The starting design was an antibody Fv modeled against an HTH cro/C1-type domain-containing protein from Gluconobacter. It sat across a largely helical surface, with the heavy chain supplying hydrogen bonds and packing, and the light chain resting on a patch rich in prolines and leucines. Structures and outcomes alike were computed rather than measured, so read every effect on binding as a prediction.

Target sequence: MPNLTKIIARNVKALRLERDLTISIFAAKAFLSEELVSEIEEGIHRPTPEELLQISEAFQISPSRLLSDH

Starting design: VH: EVQLVESGGDLVKPGGSLKLSCAASGFTFSYYLMSWVRQTPDKRLEWVATISPSSVNIYYPDTVKGRFTISRDNAKNTLYLQMSSLKSEDTAMYYCTRGPYSVVPVPDPKDYWGQGTSVTVSS VL: NIMMTQSPSSLAVSAGEKVTMNCKSSQSLPEELKWLIYVAWYQQKPGQSPKLLIYWYTKRASGVPDRFTGSGSGTDFTLTISSVQTEDLAVYYCHQSSILGPWTFGGGTKLEIK

Folding the sequences together gives this model.
Amino acid sequence: MPNLTKIIARNVKALRLERDLTISIFAAKAFLSEELVSEIEEGIHRPTPEELLQISEAFQISPSRLLSDH
Amino acid sequence: EVQLVESGGDLVKPGGSLKLSCAASGFTFSYYLMSWVRQTPDKRLEWVATISPSSVNIYYPDTVKGRFTISRDNAKNTLYLQMSSLKSEDTAMYYCTRGPYSVVPVPDPKDYWGQGTSVTVSS
Amino acid sequence: NIMMTQSPSSLAVSAGEKVTMNCKSSQSLPEELKWLIYVAWYQQKPGQSPKLLIYWYTKRASGVPDRFTGSGSGTDFTLTISSVQTEDLAVYYCHQSSILGPWTFGGGTKLEIK
């Protein structure tokens, strides 16, 4: 089974870089700390449902895109 | 003190339209997922619509999809429900709700429900 | 469609008795997504709007007495009132949602006090 934490990590990093956002700017948009964003992108921390909402709102996407292995 | 006050409920004929409003106060409205939930005359609760803080994510059950539109104005702290093609089965008390989901973590989150606004669809 | 089946539809007990109510969801999310599912219980007293009792399966909302206990996981959930008080006369609803949807309510359990 694919590791969901790693799928989310890959998707968050890819979406952030696609939008040309630094970790600092993205963290501020999402109301998250820079440390937490780094941990998410490194696959160390799986976002809570609330954190997934914060991320998807900051990216202006559906939360389901963060969970997709495509 | 969190308050949600619904308005705009009325008696309408089948096929008619109606716009409901919900005035929110006592919390930062723009942080929260907001919903409409209805209670039909047989006391069943039915979710009607949900909108995310930025309005980017909007969800409906099949029973109202295409007929109802949820929207929000974060500057006015107001949630809306535009209803069209109304049917007799849309007769209900419509509640504005603030659920547990927020884009800013809060300690001890609670949902809040308004008192409701009554919609009757009848010939 | 996702359905929540709630049982019993009604019951009557004496004050001080223990009450258990059940909900079963027809939803079957993959195991890896079940952590996204949110389960809550609501109380609706006569003439009032619904009030949150239990959220995230087991957590009591602020101000809810200790006699109310939520339990269960996945698709099967239980609300227990350890020693019913006369003020507990209400209809109780279970609710399931996630940030992905769907949002559904059970049909309710009406609790009466003899």

Numbering runs sequentially along each chain, and binder residues are labeled heavy or light. In CDR-H2, heavy Ser52 and Ser54 hydrogen-bonded to target Glu57, heavy Ser54 also bonded to target Gln60, and heavy Asn57 reached the backbone of target Ile61. From CDR-H3, heavy Val103 nestled among target Phe31, Leu53, Gln54 and Glu57. Light Trp35 in CDR-L1 covered the target stretch from Arg46 to Pro49, while light Ile99 and Leu100 in CDR-L3 met target Pro63. Each trial began from the best design so far, called the incumbent.

Trial 1 made light Glu32Gln in CDR-L1, and predicted binding was essentially unchanged. The glutamate had only grazed target Met1, Leu4 and Arg46, and the glutamine still brushed the first two. Removing a charge at this fringe apparently mattered little, and the starting design remained the incumbent.

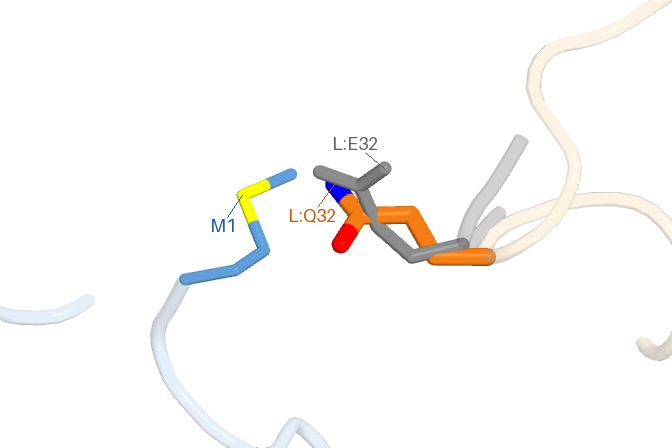
Light Glu32Gln near target Met1, with the old side chain in gray, the new one in orange and the target in blue. Each close-up shows one of several predicted models, with close polar atoms joined by dashes; the text goes by what most predictions agree on, which may be fewer bonds.

In trial 2, heavy Leu33Trp in CDR-H1 was strongly disfavored by the calculation. The leucine had packed against target Leu53, whereas the variant could not be placed reliably on the target. The bulky indole may have needed more room than the site offered.

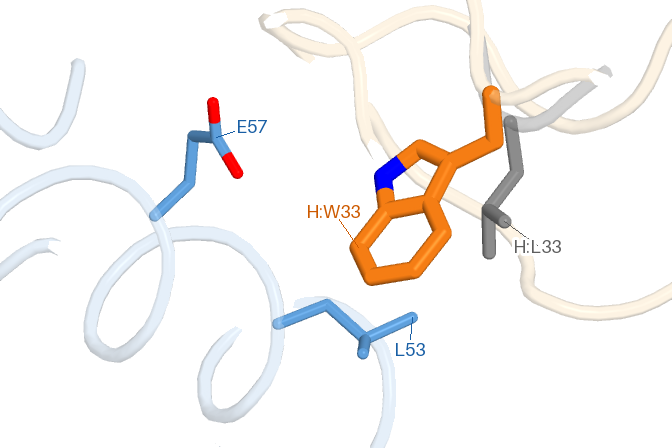
Heavy Leu33Trp with target Leu53 and Glu57.

Trial 3 introduced light Trp35Tyr, and predicted binding was stronger. Tyrosine retained the packing against target Arg46, Thr48 and Pro49, gave up that against Leu4 and Leu52, and added a hydrogen bond to the backbone of target Pro47. Light Glu32 meanwhile settled against target Leu4. A smaller ring bearing a hydroxyl plausibly suited this target loop, which offered both a packing surface and a polar backbone partner. This variant became the incumbent.

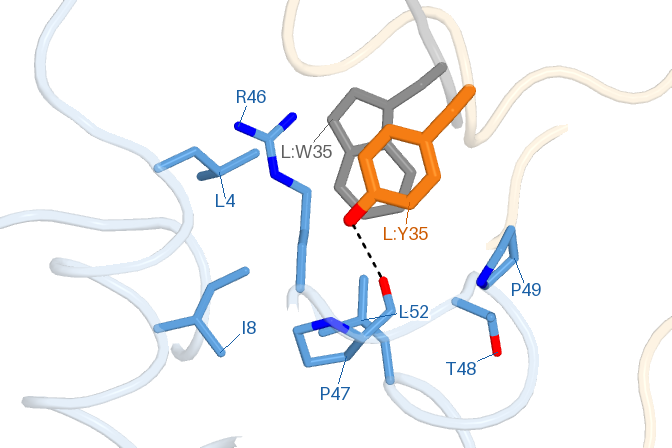
Light Trp35Tyr among target Leu4, Arg46, Pro47, Thr48, Pro49 and Leu52.

Trial 4 combined heavy Pro100Val/light Glu31Asp/light Tyr35Trp, and predicted binding was much weaker. No dependable pose emerged. Restoring tryptophan presumably cost the bond to target Pro47, but the starting design had accommodated that residue, so the other substitutions may have contributed. Heavy Pro100 had only skimmed target Glu50 and light Glu31 had lacked a steady partner, which leaves an effect on loop shape as one possibility.

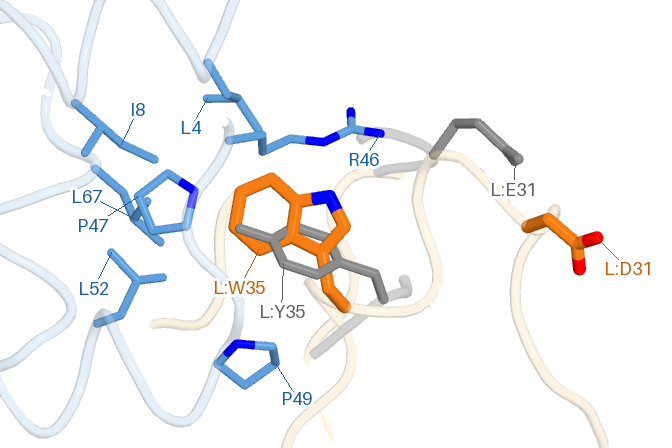
Light Tyr35Trp and Glu31Asp, with target residues including Leu4, Arg46, Pro47 and Pro49.

Light Tyr35Lys, in trial 5, was heavily disfavored by the calculation. The model no longer settled on a pose. A flexible lysine probably could not replace the ring's packing, and its positive charge may have been unwelcome near target Arg46.

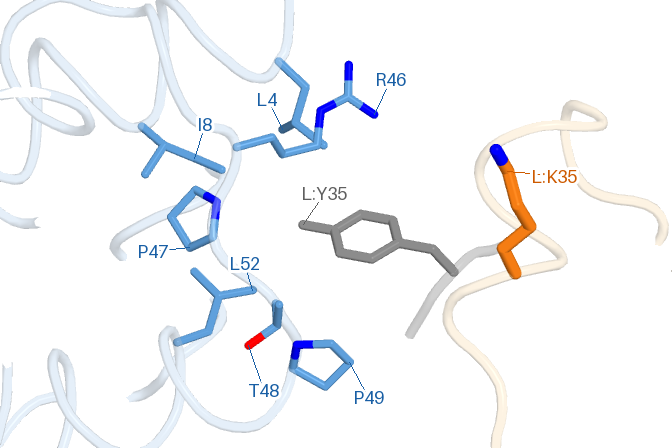
Light Tyr35Lys overlaid on the earlier design's pose, beside target Leu4 and Arg46 through Pro49.

Trial 6 paired light Lys34Arg/light Lys59Asn, and the calculation showed no real preference. These positions, in CDR-L1 and CDR-L2, made no lasting contact with the target before or after, although light Tyr35 lost its packing against target Thr48. Neither substitution was kept from this trial.

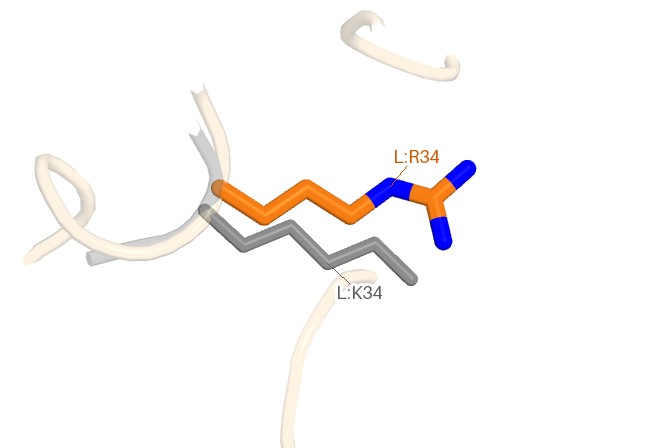
Light Lys34Arg, with no target residue near enough to be drawn.

With light Glu32Gly/light Tyr35His in trial 7, predicted binding was far weaker. In the incumbent, light Glu32 had leaned on target Leu4 and made a backbone hydrogen bond to target Arg46, but the variant had no trustworthy pose. Glycine may have loosened CDR-L1, or the shorter histidine may have failed to reach target Pro47. The trial could not separate these effects.

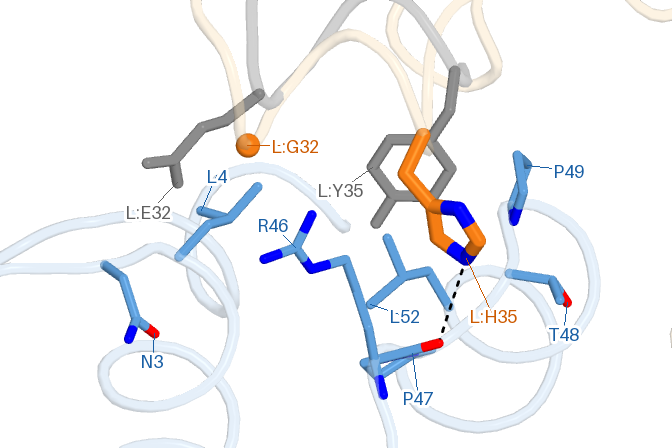
Light Tyr35His and Glu32Gly with target Asn3, Leu4 and Arg46 through Pro49.

Trial 8 tested heavy Val56Gln/heavy Tyr101Met/heavy Ser102Tyr, which the calculation strongly disfavored. Heavy Val56 in CDR-H2 had packed against target Gln60. In CDR-H3, heavy Tyr101 had rested on target Pro49, while heavy Ser102 lay just within reach of target Glu50, Leu53 and Gln54. A ring replacing that serine might have crowded the interface, but the variant's placement was too uncertain to tell.

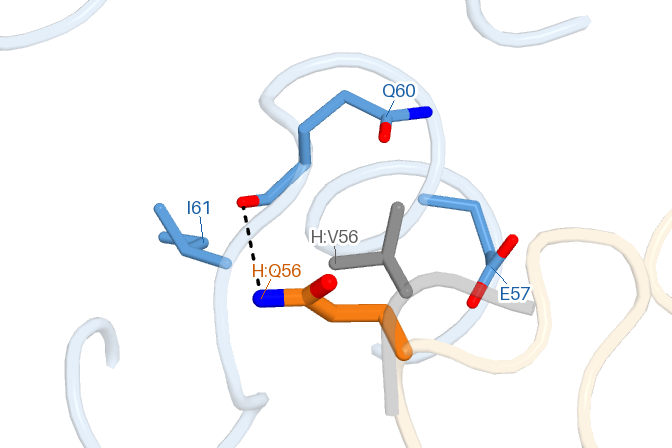
Heavy Val56Gln with target Glu57, Gln60 and Ile61.

In trial 9, light Ile99Phe made predicted binding weaker. Phenylalanine touched target Pro49, Leu52 and Pro63 just as isoleucine had, but neighboring light Leu100 lost contact with target Ser64. The larger, flat side chain may have nudged CDR-L3 out of its fit. The incumbent still carried only light Trp35Tyr.

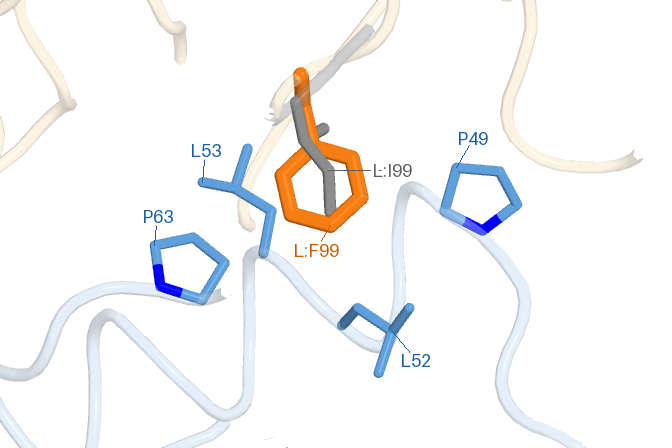
Light Ile99Phe with target Pro49, Leu52, Leu53 and Pro63.

Trial 10 brought in heavy Leu33Met/light Trp56Lys and was favored by the calculation. Methionine preserved the packing against target Leu53, perhaps because a slender chain could fit where tryptophan had not. In CDR-L2, light Trp56 had scarcely reached target Glu50, whereas lysine formed a salt bridge with it. Light Tyr38 also gained a hydrogen bond to that glutamate and packed against it and target Pro49, which heavy Tyr101 released. Giving the carboxylate polar partners is a plausible explanation, though neither substitution was tested alone. Both were carried forward.

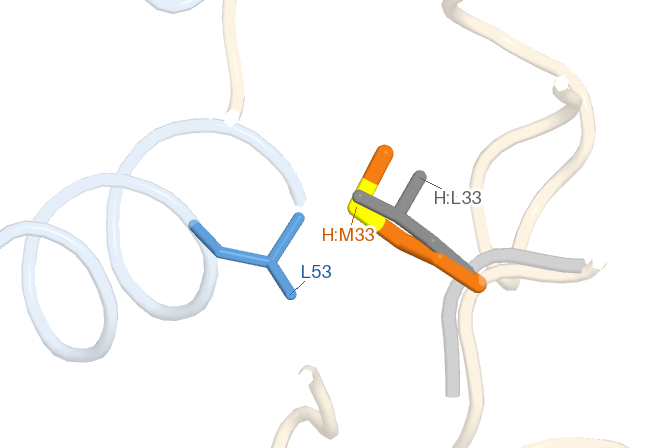
Heavy Leu33Met beside target Leu53.

For heavy Ser52Asn/light Glu31Tyr/light Tyr38Phe in trial 11, predicted binding was much weaker. The complex could not be modeled with confidence. Phenylalanine lacked the hydroxyl that light Tyr38 had offered target Glu50, and asparagine may have disturbed the bond from heavy Ser52 to target Glu57. Light Glu31 had held no steady contact, but its replacement could also have played a part.

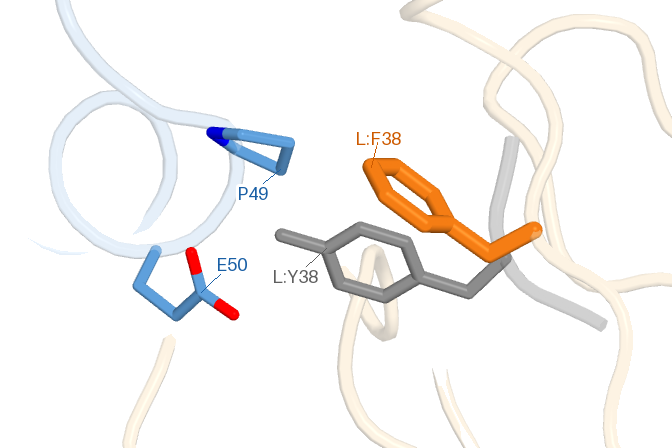
Light Tyr38Phe overlaid on the earlier design's pose, with target Pro49 and Glu50.

Trial 12 made light Leu33Thr, a substitution sharply disfavored by the calculation. This CDR-L1 leucine had packed against target Leu4. Threonine found no stable partner, and the binder adopted a different pose, suggesting that a modest hydrophobic contact had helped set its orientation.

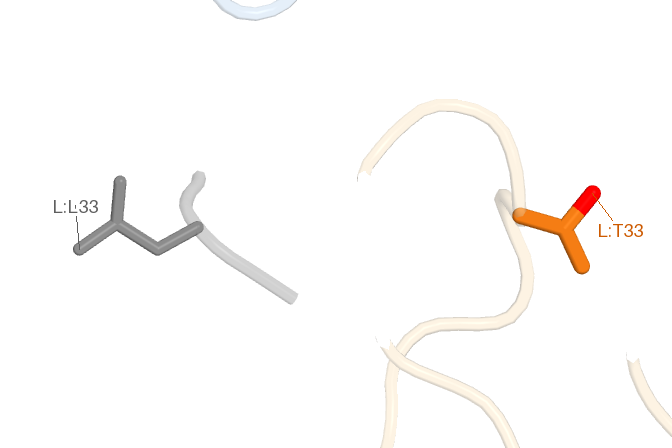
Light Leu33Thr, with the old binder overlaid on the new pose and no target residue close enough to draw.

In trial 13, heavy Pro100Ile/heavy Val104Met/light Lys34Arg gave stronger predicted binding. Heavy Met104 packed against target Phe31 as valine had, and adjacent heavy Pro105 gained contact with target Gln54, while light Tyr35 lost contact with target Thr48. Neither heavy position 100 nor light position 34 engaged the target steadily before or after. Methionine may have fitted the aromatic ring better, or replacing proline may have let CDR-H3 adjust, but the contacts did not single out a cause. All three substitutions entered the incumbent.

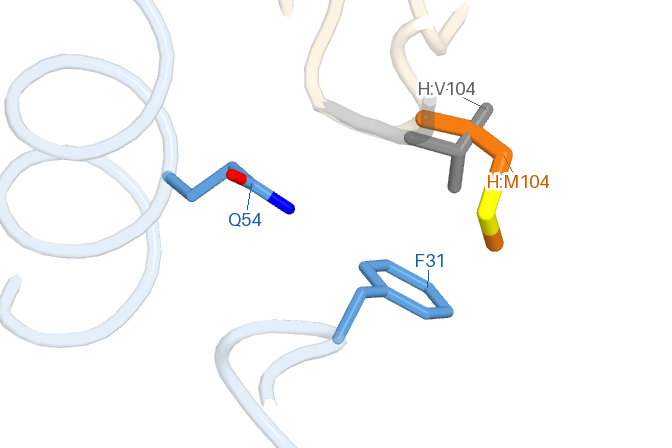
Heavy Val104Met with target Phe31 and Gln54.

Light Ile99Leu followed in trial 14, and predicted binding was far weaker. Leucine kept the contacts with target Leu53 and Pro63 and added Leu52. Elsewhere, heavy Val56 gained packing against target Ile61 and light Glu32 a backbone bond to target Arg46, while heavy Ser54 lost its bond to target Gln60 and heavy Val103 its packing against target Gln54. These mixed changes did not explain so large a drop. Together with the phenylalanine result, the outcome suggested that isoleucine's particular shape mattered.

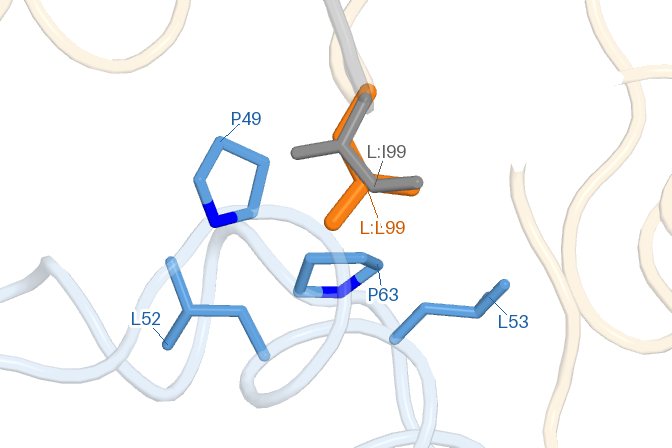
Light Ile99Leu with target Pro49, Leu52, Leu53 and Pro63.

Trial 15 joined heavy Ser102Asp/light Tyr35Phe, and the calculation strongly disfavored the pair. No reliable pose was found. Phenylalanine kept a ring but had no hydroxyl for the backbone of target Pro47. Aspartate put a charge where serine had grazed target Leu53 and Gln54, on a helix that already bore glutamates. Either could have been costly.

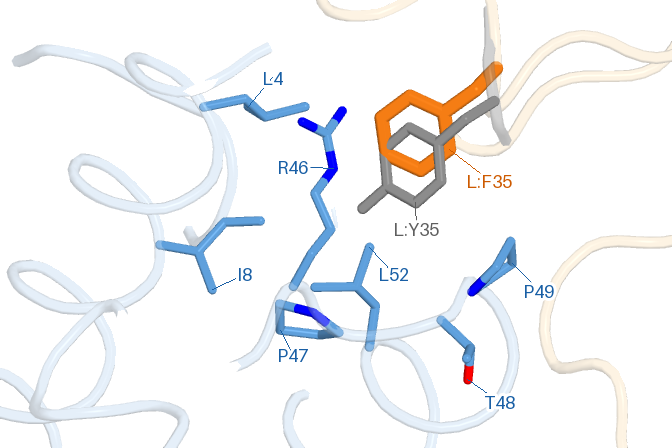
Light Tyr35Phe among target Leu4, Arg46, Pro47, Thr48 and Pro49.

With heavy Ser54Arg/heavy Val103Tyr/light Tyr35His in trial 16, predicted binding was much weaker. The binder's position became uncertain. The replaced residues had supplied hydrogen bonds to target Glu57 and Gln60, packing around target Phe31 and Leu53, and the bond to target Pro47, respectively. The larger heavy-chain side chains may have caused crowding, but no individual effect could be isolated.

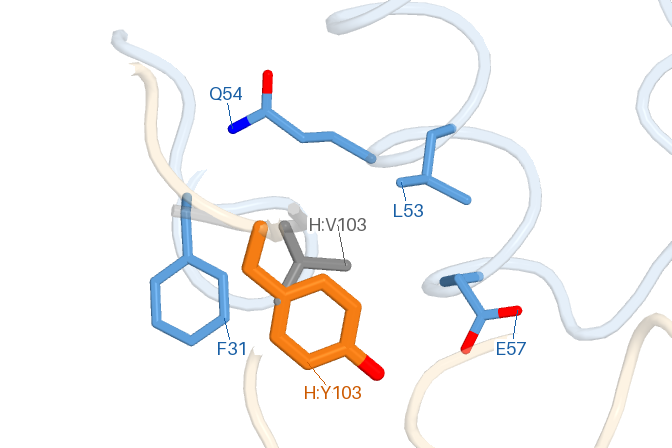
Heavy Val103Tyr overlaid on the earlier design's pose, with target Phe31, Leu53, Gln54 and Glu57.

The best design overall came from trial 13 and carried heavy Leu33Met/Pro100Ile/Val104Met and light Lys34Arg/Trp35Tyr/Trp56Lys. Its predicted binding was far stronger than that of the starting design, and its interface was modeled with confidence.

Final design: VH: EVQLVESGGDLVKPGGSLKLSCAASGFTFSYYMMSWVRQTPDKRLEWVATISPSSVNIYYPDTVKGRFTISRDNAKNTLYLQMSSLKSEDTAMYYCTRGIYSVMPVPDPKDYWGQGTSVTVSS VL: NIMMTQSPSSLAVSAGEKVTMNCKSSQSLPEELRYLIYVAWYQQKPGQSPKLLIYKYTKRASGVPDRFTGSGSGTDFTLTISSVQTEDLAVYYCHQSSILGPWTFGGGTKLEIK

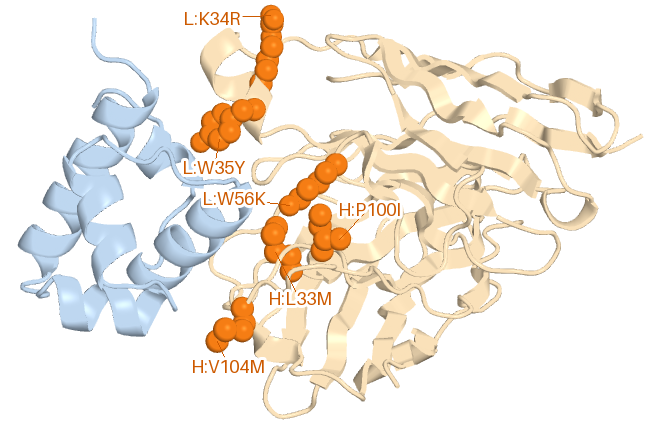
The final complex, with the target in pale blue, the binder in pale orange and side chains that differ from the start as orange spheres.

Against this target, the predictions favored closely fitted hydrophobic packing alongside well-placed polar groups. On the light chain, that meant Tyr35 for the backbone of target Pro47, Leu33 against target Leu4, and Ile99 with Leu100 around target Pro63. Target Glu50 was met by the positive charge of light Lys56 and the hydroxyl of light Tyr38. On the heavy chain, the favored design kept small hydrogen-bonding serines at 52 and 54 for target Glu57 and a compact valine at 103, with flexible methionines at 33 and 104 facing target Leu53 and Phe31. Several of these preferences rested only on combined substitutions or modeled contacts.

The clearest things to avoid were tryptophan at heavy 33, threonine at light 33, lysine at light 35, and phenylalanine or even leucine at light 99. Every trial that removed light Tyr35 was also strongly disfavored by the calculation.